Minibinder design against a polymerase beta nucleotidyltransferase domain protein

The target is a polymerase beta nucleotidyltransferase domain-containing protein from Candidatus Caldatribacterium.

Target sequence: MDPVKVLDIALYLCAWKRRIQAEEEEERKRAERALQVAFAAAKFLVEKGKAKRVYLFGSLAFSLKHRWGFGPSSDIDLAAEGIPPGEYFRLLAEVNRMGDFEVDLVDLDACSPSLKETILRNGVLLYGEEGSGTFAPWGNREPLAFPGDCGR

Starting binder: SMSERELFREFLRLAREEGLEPTPRQQHDVRRALRRHAEGDPVVVDPNGRELTEEEAIALAIEFVRRQ

Predicted complex (target, then binder):
Amino acid sequence: MDPVKVLDIALYLCAWKRRIQAEEEEERKRAERALQVAFAAAKFLVEKGKAKRVYLFGSLAFSLKHRWGFGPSSDIDLAAEGIPPGEYFRLLAEVNRMGDFEVDLVDLDACSPSLKETILRNGVLLYGEEGSGTFAPWGNREPLAFPGDCGR
Amino acid sequence: SMSERELFREFLRLAREEGLEPTPRQQHDVRRALRRHAEGDPVVVDPNGRELTEEEAIALAIEFVRRQ
Repeated sequence: MDPVKVLDIALYLCAWKRRIQAEEEEERKRAERALQVAFAAAKFLVEKGKAKRVYLFGSLAFSLKHRWGFGPSSDIDLAAEGIPPGEYFRLLAEVNRMGDFEVDLVDLDACSPSLKETILRNGVLLYGEEGSGTFAPWGNREPLAFPGDCGR
Repeated sequence: SMSERELFREFLRLAREEGLEPTPRQQHDVRRALRRHAEGDPVVVDPNGRELTEEEAIALAIEFVRRQ
């Protein structure tokens, strides 16, 4: 922008805020689809893959808590306890075939102690021996109101 | 034309020069808006409005942060 030329900032900011709101709605819809895939992957990892517990972490888990942060290129980040020896790469391939999202899988029994601690502290348990993932906070949310005329 | 990454890097540089500290949420919102500009879908305010240049889009992102 020309530093001495002042745009009609209020009108452009209002249009920007409307654009951001529309992107948030698409982000929410994408996050809901990603969560459905994450639950299906976690169930597969436990029931067929014989893992004990599966956690969600990363941007999808962050967005469950904060209601933002799952971008258009965000992946699904899963971590599992108890992956049987020799099964990691096969299970990784299987979960990456379950939907339209790239899935990263962390073996909690083989990752660094600091990463394990972070995932166990901040992650969301999706499926396993001590519970099932019934968390679908976006399913209960009302649609965002369109802001109309942005005051700025 | 600049990519989303290049636009966002320039935004961060200018924000630092202006003494602004965009929050993680503000950075996320700005990055999404700059991505649309890089994809050739810039913000216009009316059907016949002028498209913003790259410099203008970055400056608008700065104002977005400054006014919050």

Every structure and binding effect described here is computed, and none has been measured.

1. R32E/R35M/E55R is predicted to diminish binding sharply, and no reliable pose emerges. In the starting design, binder R32 forms a salt bridge with target E27 and lies against E23 and E24, while binder R35 rests on target P72. A glutamate facing that acidic cluster is the likeliest problem, though the edits cannot be separated.

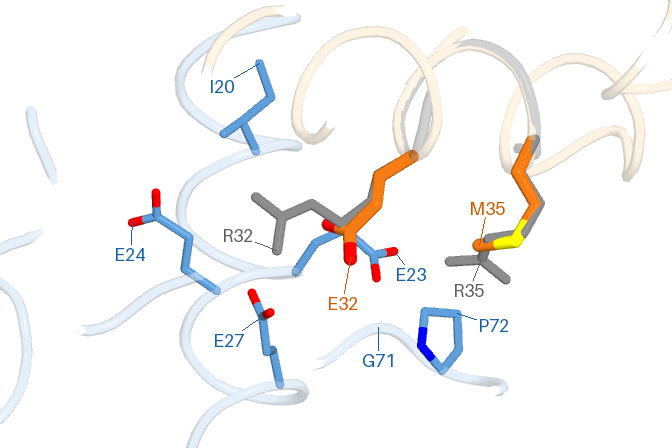
R32E/R35M overlaid on the earlier pose near target E23, E24, E27 and P72, with old side chains gray, new ones orange and target residues blue. Only one of the repeated predictions is pictured each time, with dashes for its possible hydrogen bonds; the text goes by what most predictions agree on, which may be fewer bonds.

2. With R32E/L60E/R67K, predicted affinity again decreases steeply, leaving no trustworthy model of the complex. Besides repeating the charge reversal at 32, this puts a carboxylate where binder L60 packs against target Y12, L13 and W16. Burying a charge on such a hydrophobic surface is probably costly.

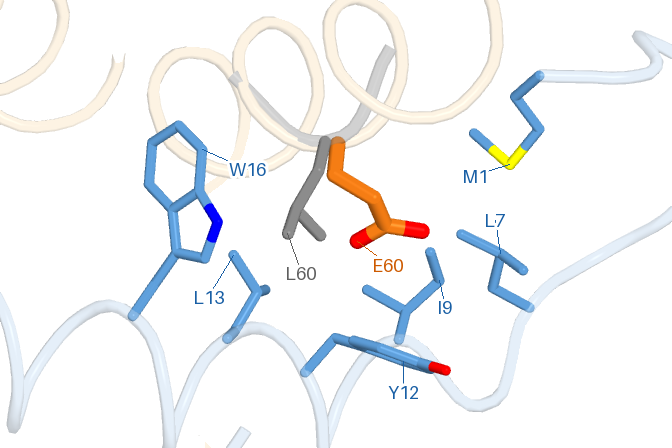
L60E overlaid on the earlier pose, with target Y12, L13 and W16.

3. P42D scores about level with the starting design and is not kept. The proline only grazes target R19, and the aspartate makes a salt bridge to it. However, binder D41 loses its own bridge to that arginine, so the loop seems merely to trade one ion pair for another.

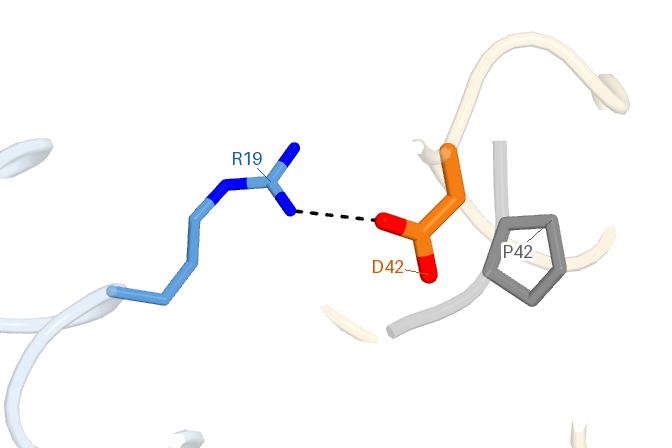
P42D beside target R19, with the old binder overlaid on the new pose.

4. R25L/E56F/E63D scores far below the starting design. Leucine cannot make the salt bridge between binder R25 and target E24, and the edit at 63 shortens a side chain that lies against target I9. Binder E56 has only glancing contact with target M1 and D2. Without a dependable pose for the variant, the cause stays open.

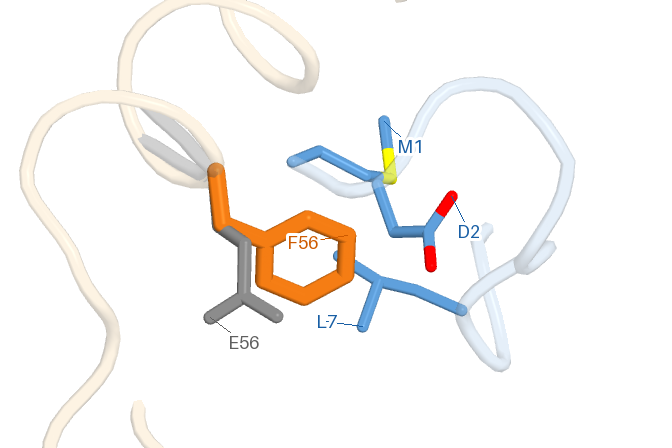
E56F overlaid on the earlier pose, near target M1, D2 and L7.

5. R36W is predicted to boost binding substantially, and it becomes the working design. The arginine pairs with target E23 but also sits close to the like charge of target R19. Tryptophan removes that repulsion, keeps a hydrogen bond to E23, and extends the packing from R19 and E23 to target W16 and I20. The site appears to suit a broad, uncharged ring that can still donate a hydrogen bond.

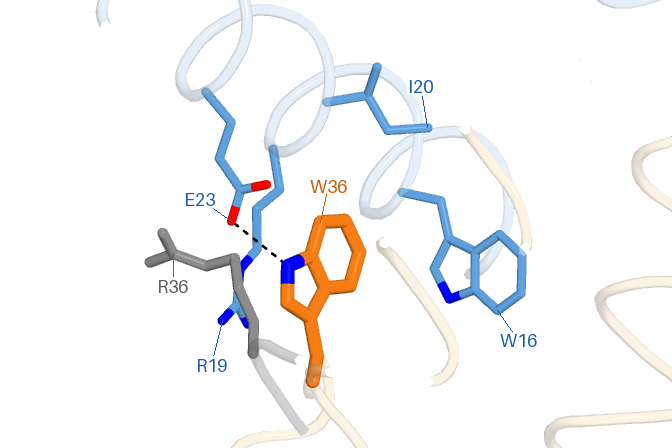
R36W among target W16, R19, I20 and E23.

6. Predicted affinity decreases with D41L/A57G/A61F. Binder D41 holds target R19 through a salt bridge and a backbone hydrogen bond, whereas leucine hardly reaches it. Binder F61 packs on target W16 as the alanine did, and binder V43 loses its hold on target A15 and W16. The missing ion pair may matter, as may a glycine loosening helix 3.

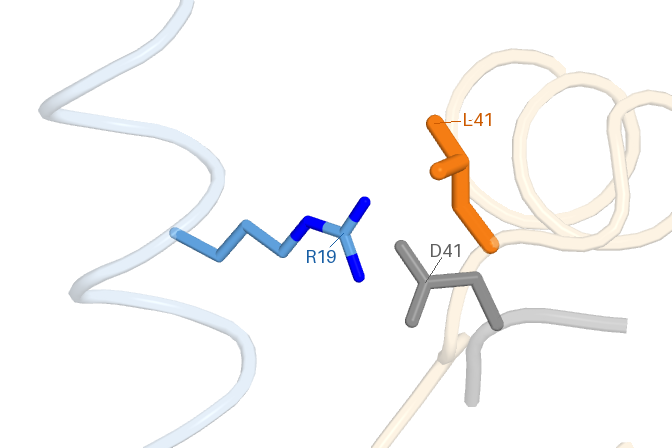
D41L next to target R19.

7. R32Y, on its own, scores below the working design. Here the arginine bridges both E23 and E27 of the target. Tyrosine hydrogen bonds to E27 and packs on E23 and P72, but it carries no charge, and binder R35 and W36 also lose their polar links to E23. This acidic patch seems to prefer a cation to extra packing.

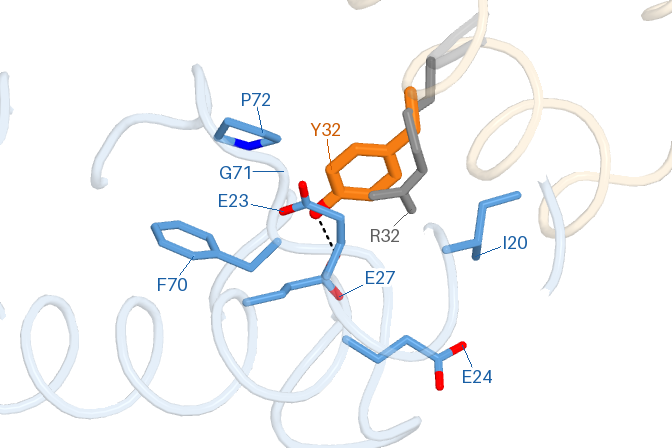
R32Y with target I20, E23, E27 and P72.

8. R25Y/D29L/R32K is predicted to boost binding, and all three edits join W36 in the working design. Binder Y25 replaces the salt bridge to target E24 with a hydrogen bond, stays against W68, and reaches R141, E142 and L144 in the target's C-terminal loop. Binder T23 and Q26 now hydrogen bond to E142 as well. Binder L29 removes an acid from beside target E24 and packs on I20 and L144, while binder K32 keeps the salt bridge to target E23. Engaging the loop and relieving repulsion could both contribute.

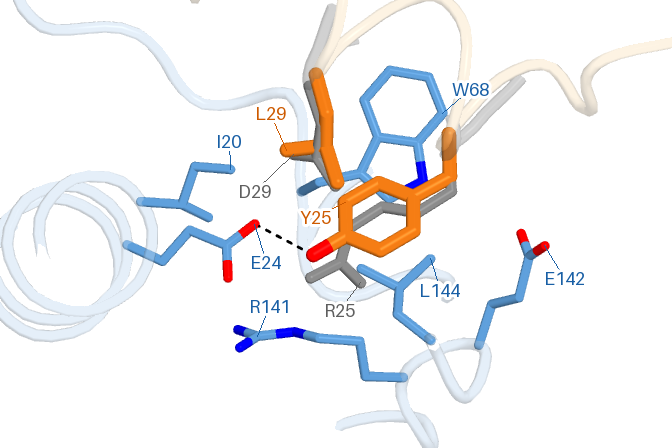
R25Y/D29L with target I20, E24, W68, R141, E142 and L144.

9. Y25V/A33F/L52F brings a large decrease in predicted affinity. Of the tyrosine's target partners, valine retains only L144, and binder T23 lets go of target E142. The new phenylalanines at 33 and 52 simply meet the same target residues as before, W16 and Y12. Shrinking position 25 is the most plausible cause.

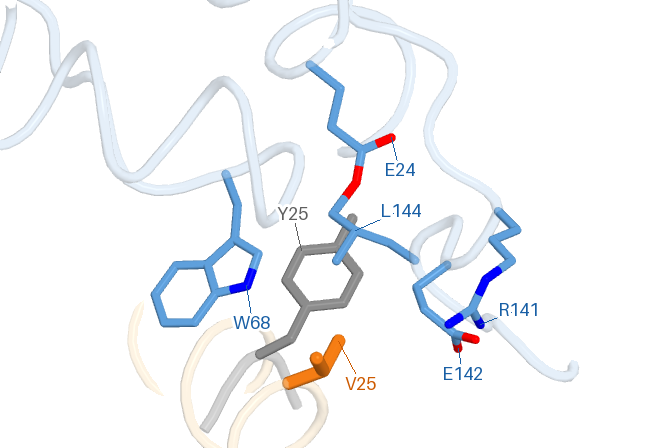
Y25V with target E24, W68, R141, E142 and L144.

10. Y25R/K32R/L60V scores far below the working design. Both arginines make salt bridges, binder R25 to target E24 and binder R32 to target E23 and E27. Yet position 25 no longer reaches the C-terminal loop, and binder T23 and Q26 release target E142. Binder V60 keeps target Y12, L13 and W16 but loses I9. The added ion pairs apparently do not make up for the lost contacts.

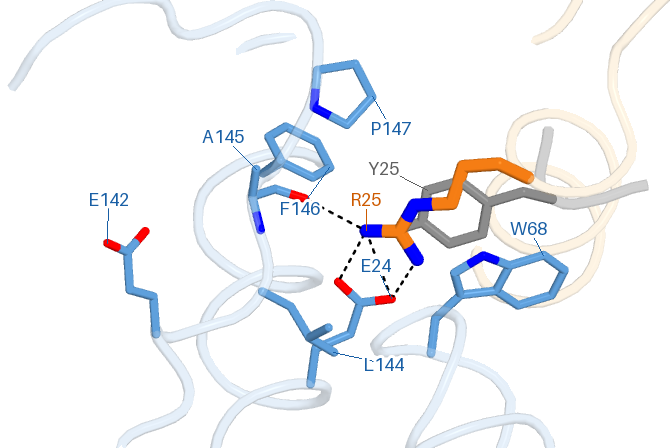
Y25R with target E24, W68, E142 and L144.

11. W36F/R50D/Q68E is predicted to diminish binding. Phenylalanine lacks the indole NH that bonds to target E23, and it also misses W16. Binder Q68, which packs on target L144 and A145 and bonds to the A145 backbone, gives way to a glutamate that pairs with target K17 instead. Binder position 50 has little contact in either form. The whole pose shifts, making any single edit hard to blame.

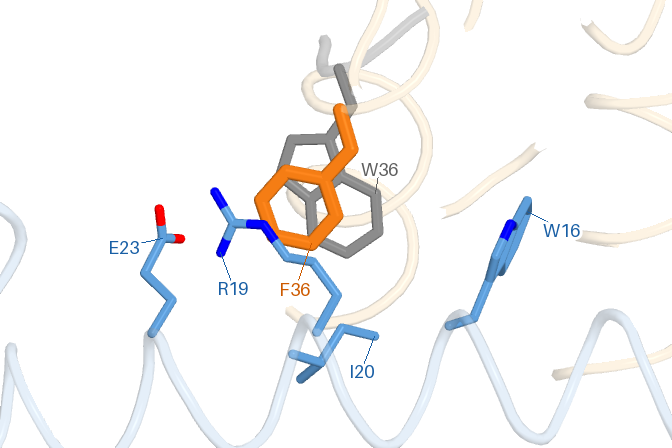
W36F among target W16, R19, I20 and E23.

12. With L60G/E63L/Q68F, predicted affinity decreases. Glycine leaves target I9, L13 and W16 almost uncovered at position 60, although binder L63 adds packing on L13. Binder F68 gives up the glutamine's hydrogen bond to target A145 and only brushes F146. A gap in the hydrophobic contact and a looser hold on the loop are both reasonable explanations.

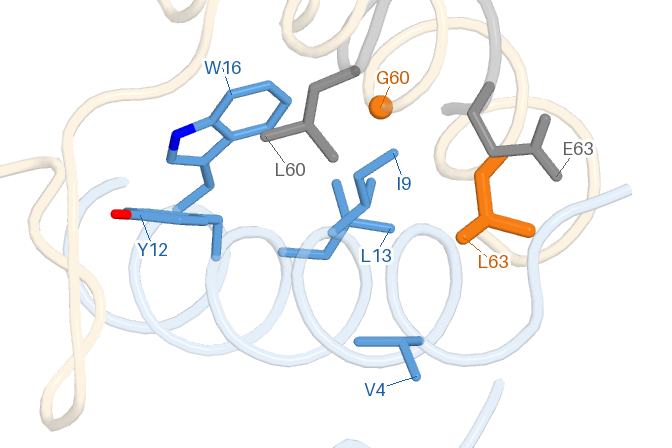
L60G/E63L facing target I9, Y12, L13 and W16.

13. Y25R/V43E/L60V scores below the working design. This time binder R25 does reach the target's C-terminal loop, bonding to the E142 backbone, but that brings it near the like charge of target R141. Binder V43 packs on target Y12, A15 and W16, whereas glutamate keeps only a faint contact with A15, suggesting a poor fit to this nonpolar surface. Binder V60 again falls short of target I9.

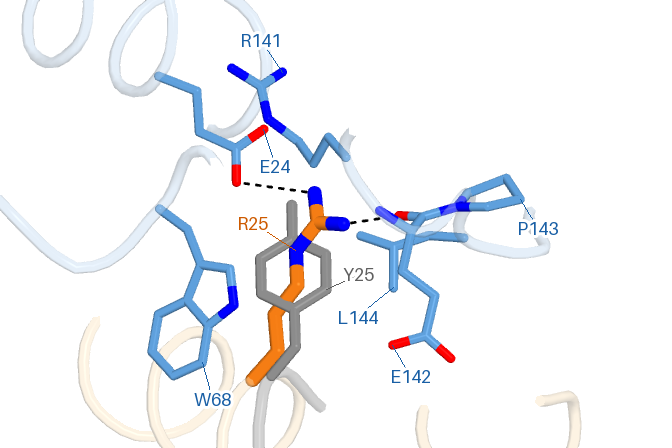
Y25R with target E24, W68, R141, E142 and L144.

14. Q26M/W36H/D41E is predicted to diminish binding. Methionine loses the hydrogen bond from binder Q26 to target E142. Histidine bonds to target R19 and E23, but its smaller ring leaves W16 and I20 behind, while binder E41 preserves the aspartate's links to R19. Together with round 11, this hints that position 36 needs size as well as hydrogen bonding.

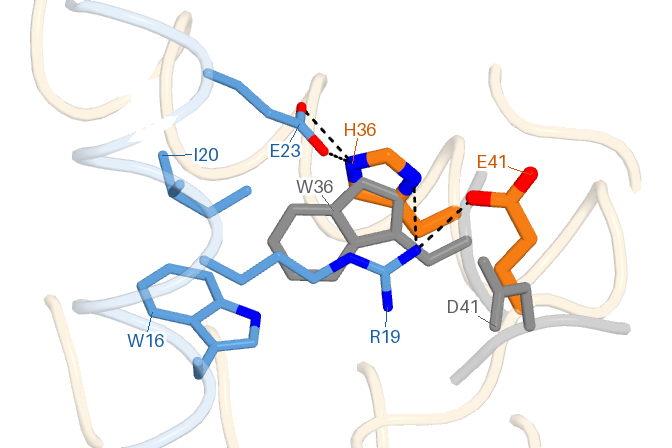
W36H/D41E with target W16, R19, I20 and E23.

15. Predicted affinity decreases with Y25R/V45R/L60V. Binder R25 is confined to target E24 and W68, and binder T23 and Q26 part from target E142. Binder V45 packs on target L11 and Y12, but the arginine finds no stable partner, and the pose moves. Since Y25R and L60V have appeared together in rounds 10, 13 and 15, those results cannot tell their effects apart.

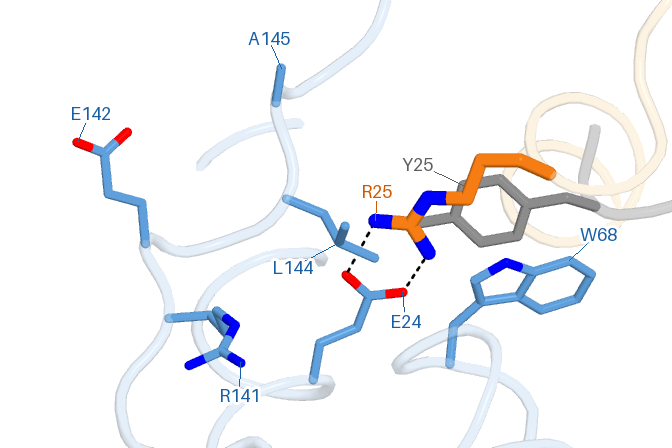
Y25R with target E24, W68, R141, E142 and L144.

16. E54D/L60V/R67Y scores above the working design and replaces it. Binder R67 touches only target L13, whereas tyrosine packs along target A145, F146 and P147 and hydrogen bonds to the F146 backbone. Binder V60 still covers target Y12, L13 and W16, and position 54 stays out of the interface. The new loop contact probably outweighs several losses, including the hydrogen bond from binder W36 to target E23, though R67Y is not isolated. Valine is evidently tolerated at 60, which shifts suspicion for rounds 10, 13 and 15 toward Y25R and the other edits there.

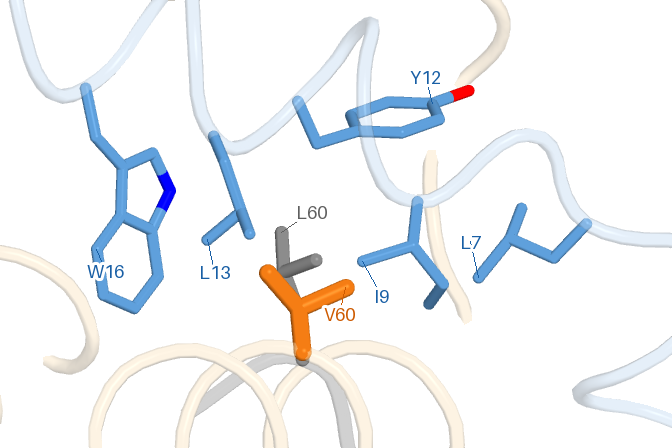
L60V against target I9, Y12, L13 and W16.

17. D41E/L52E/E56L is predicted to diminish binding greatly. Binder E41 keeps the salt bridge to target R19, E52 still lies on target Y12, and L56 moves from target L7 to Y12. Farther away, binder T23 and Y25 lose contact with target E142. Putting an acid in place of leucine against Y12 may be unfavorable, but the contacts do not readily explain so large a drop.

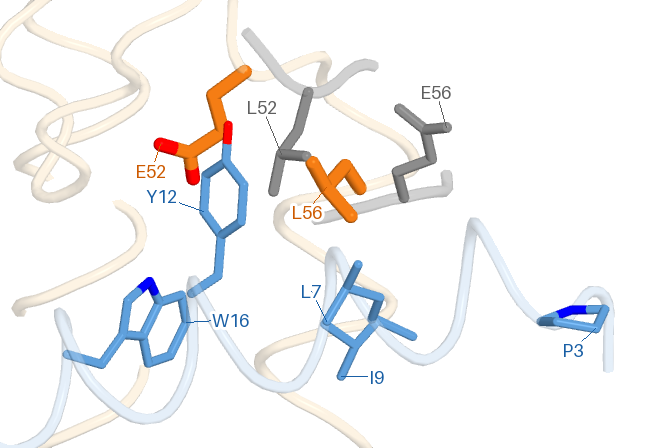
L52E/E56L with target L7, I9, Y12 and W16.

The best design overall is the one from round 16, which carries R25Y/D29L/R32K/R36W/E54D/L60V/R67Y. It scores far above the starting design, and its modelled interface is confident.

Final binder: SMSERELFREFLRLAREEGLEPTPYQQHLVRKALRWHAEGDPVVVDPNGRELTDEEAIAVAIEFVRYQ

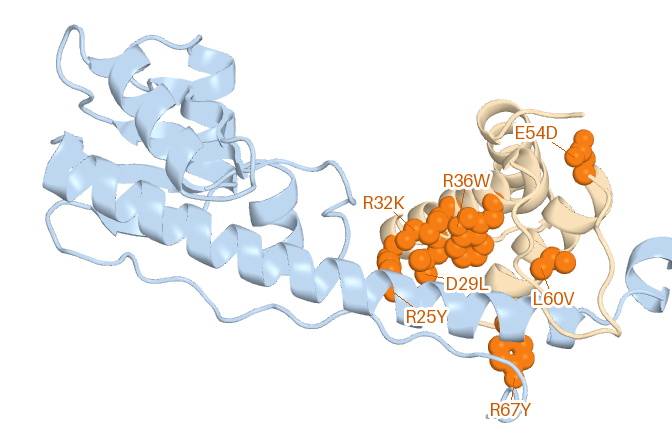
The final complex, with the target pale blue, the binder pale orange and side chains that differ from the start as orange spheres.

The predictions favor a binder that covers the target's helical face from I9 to E24 and also holds its C-terminal loop. The clearest preference is tryptophan at binder position 36, against target W16, R19 and E23, where variants with smaller rings score lower. Position 32 favors a positive charge for the acidic patch around target E23. Leucine or valine suits position 60 over target Y12, L13 and W16, with nonpolar side chains at 43, 45 and 52 and an acid at 41 for target R19.

For the loop, the favored arrangement has tyrosines at binder positions 25 and 67, leucine at 29 against target L144, and hydrogen bonding side chains at 23, 26 and 68. These preferences come from combined edits and are less certain individually. The predictions argue against acids facing the target's glutamates, arginine crowding target R19 or R141, charges or gaps on the hydrophobic face, and trading broad aromatic packing for a salt bridge.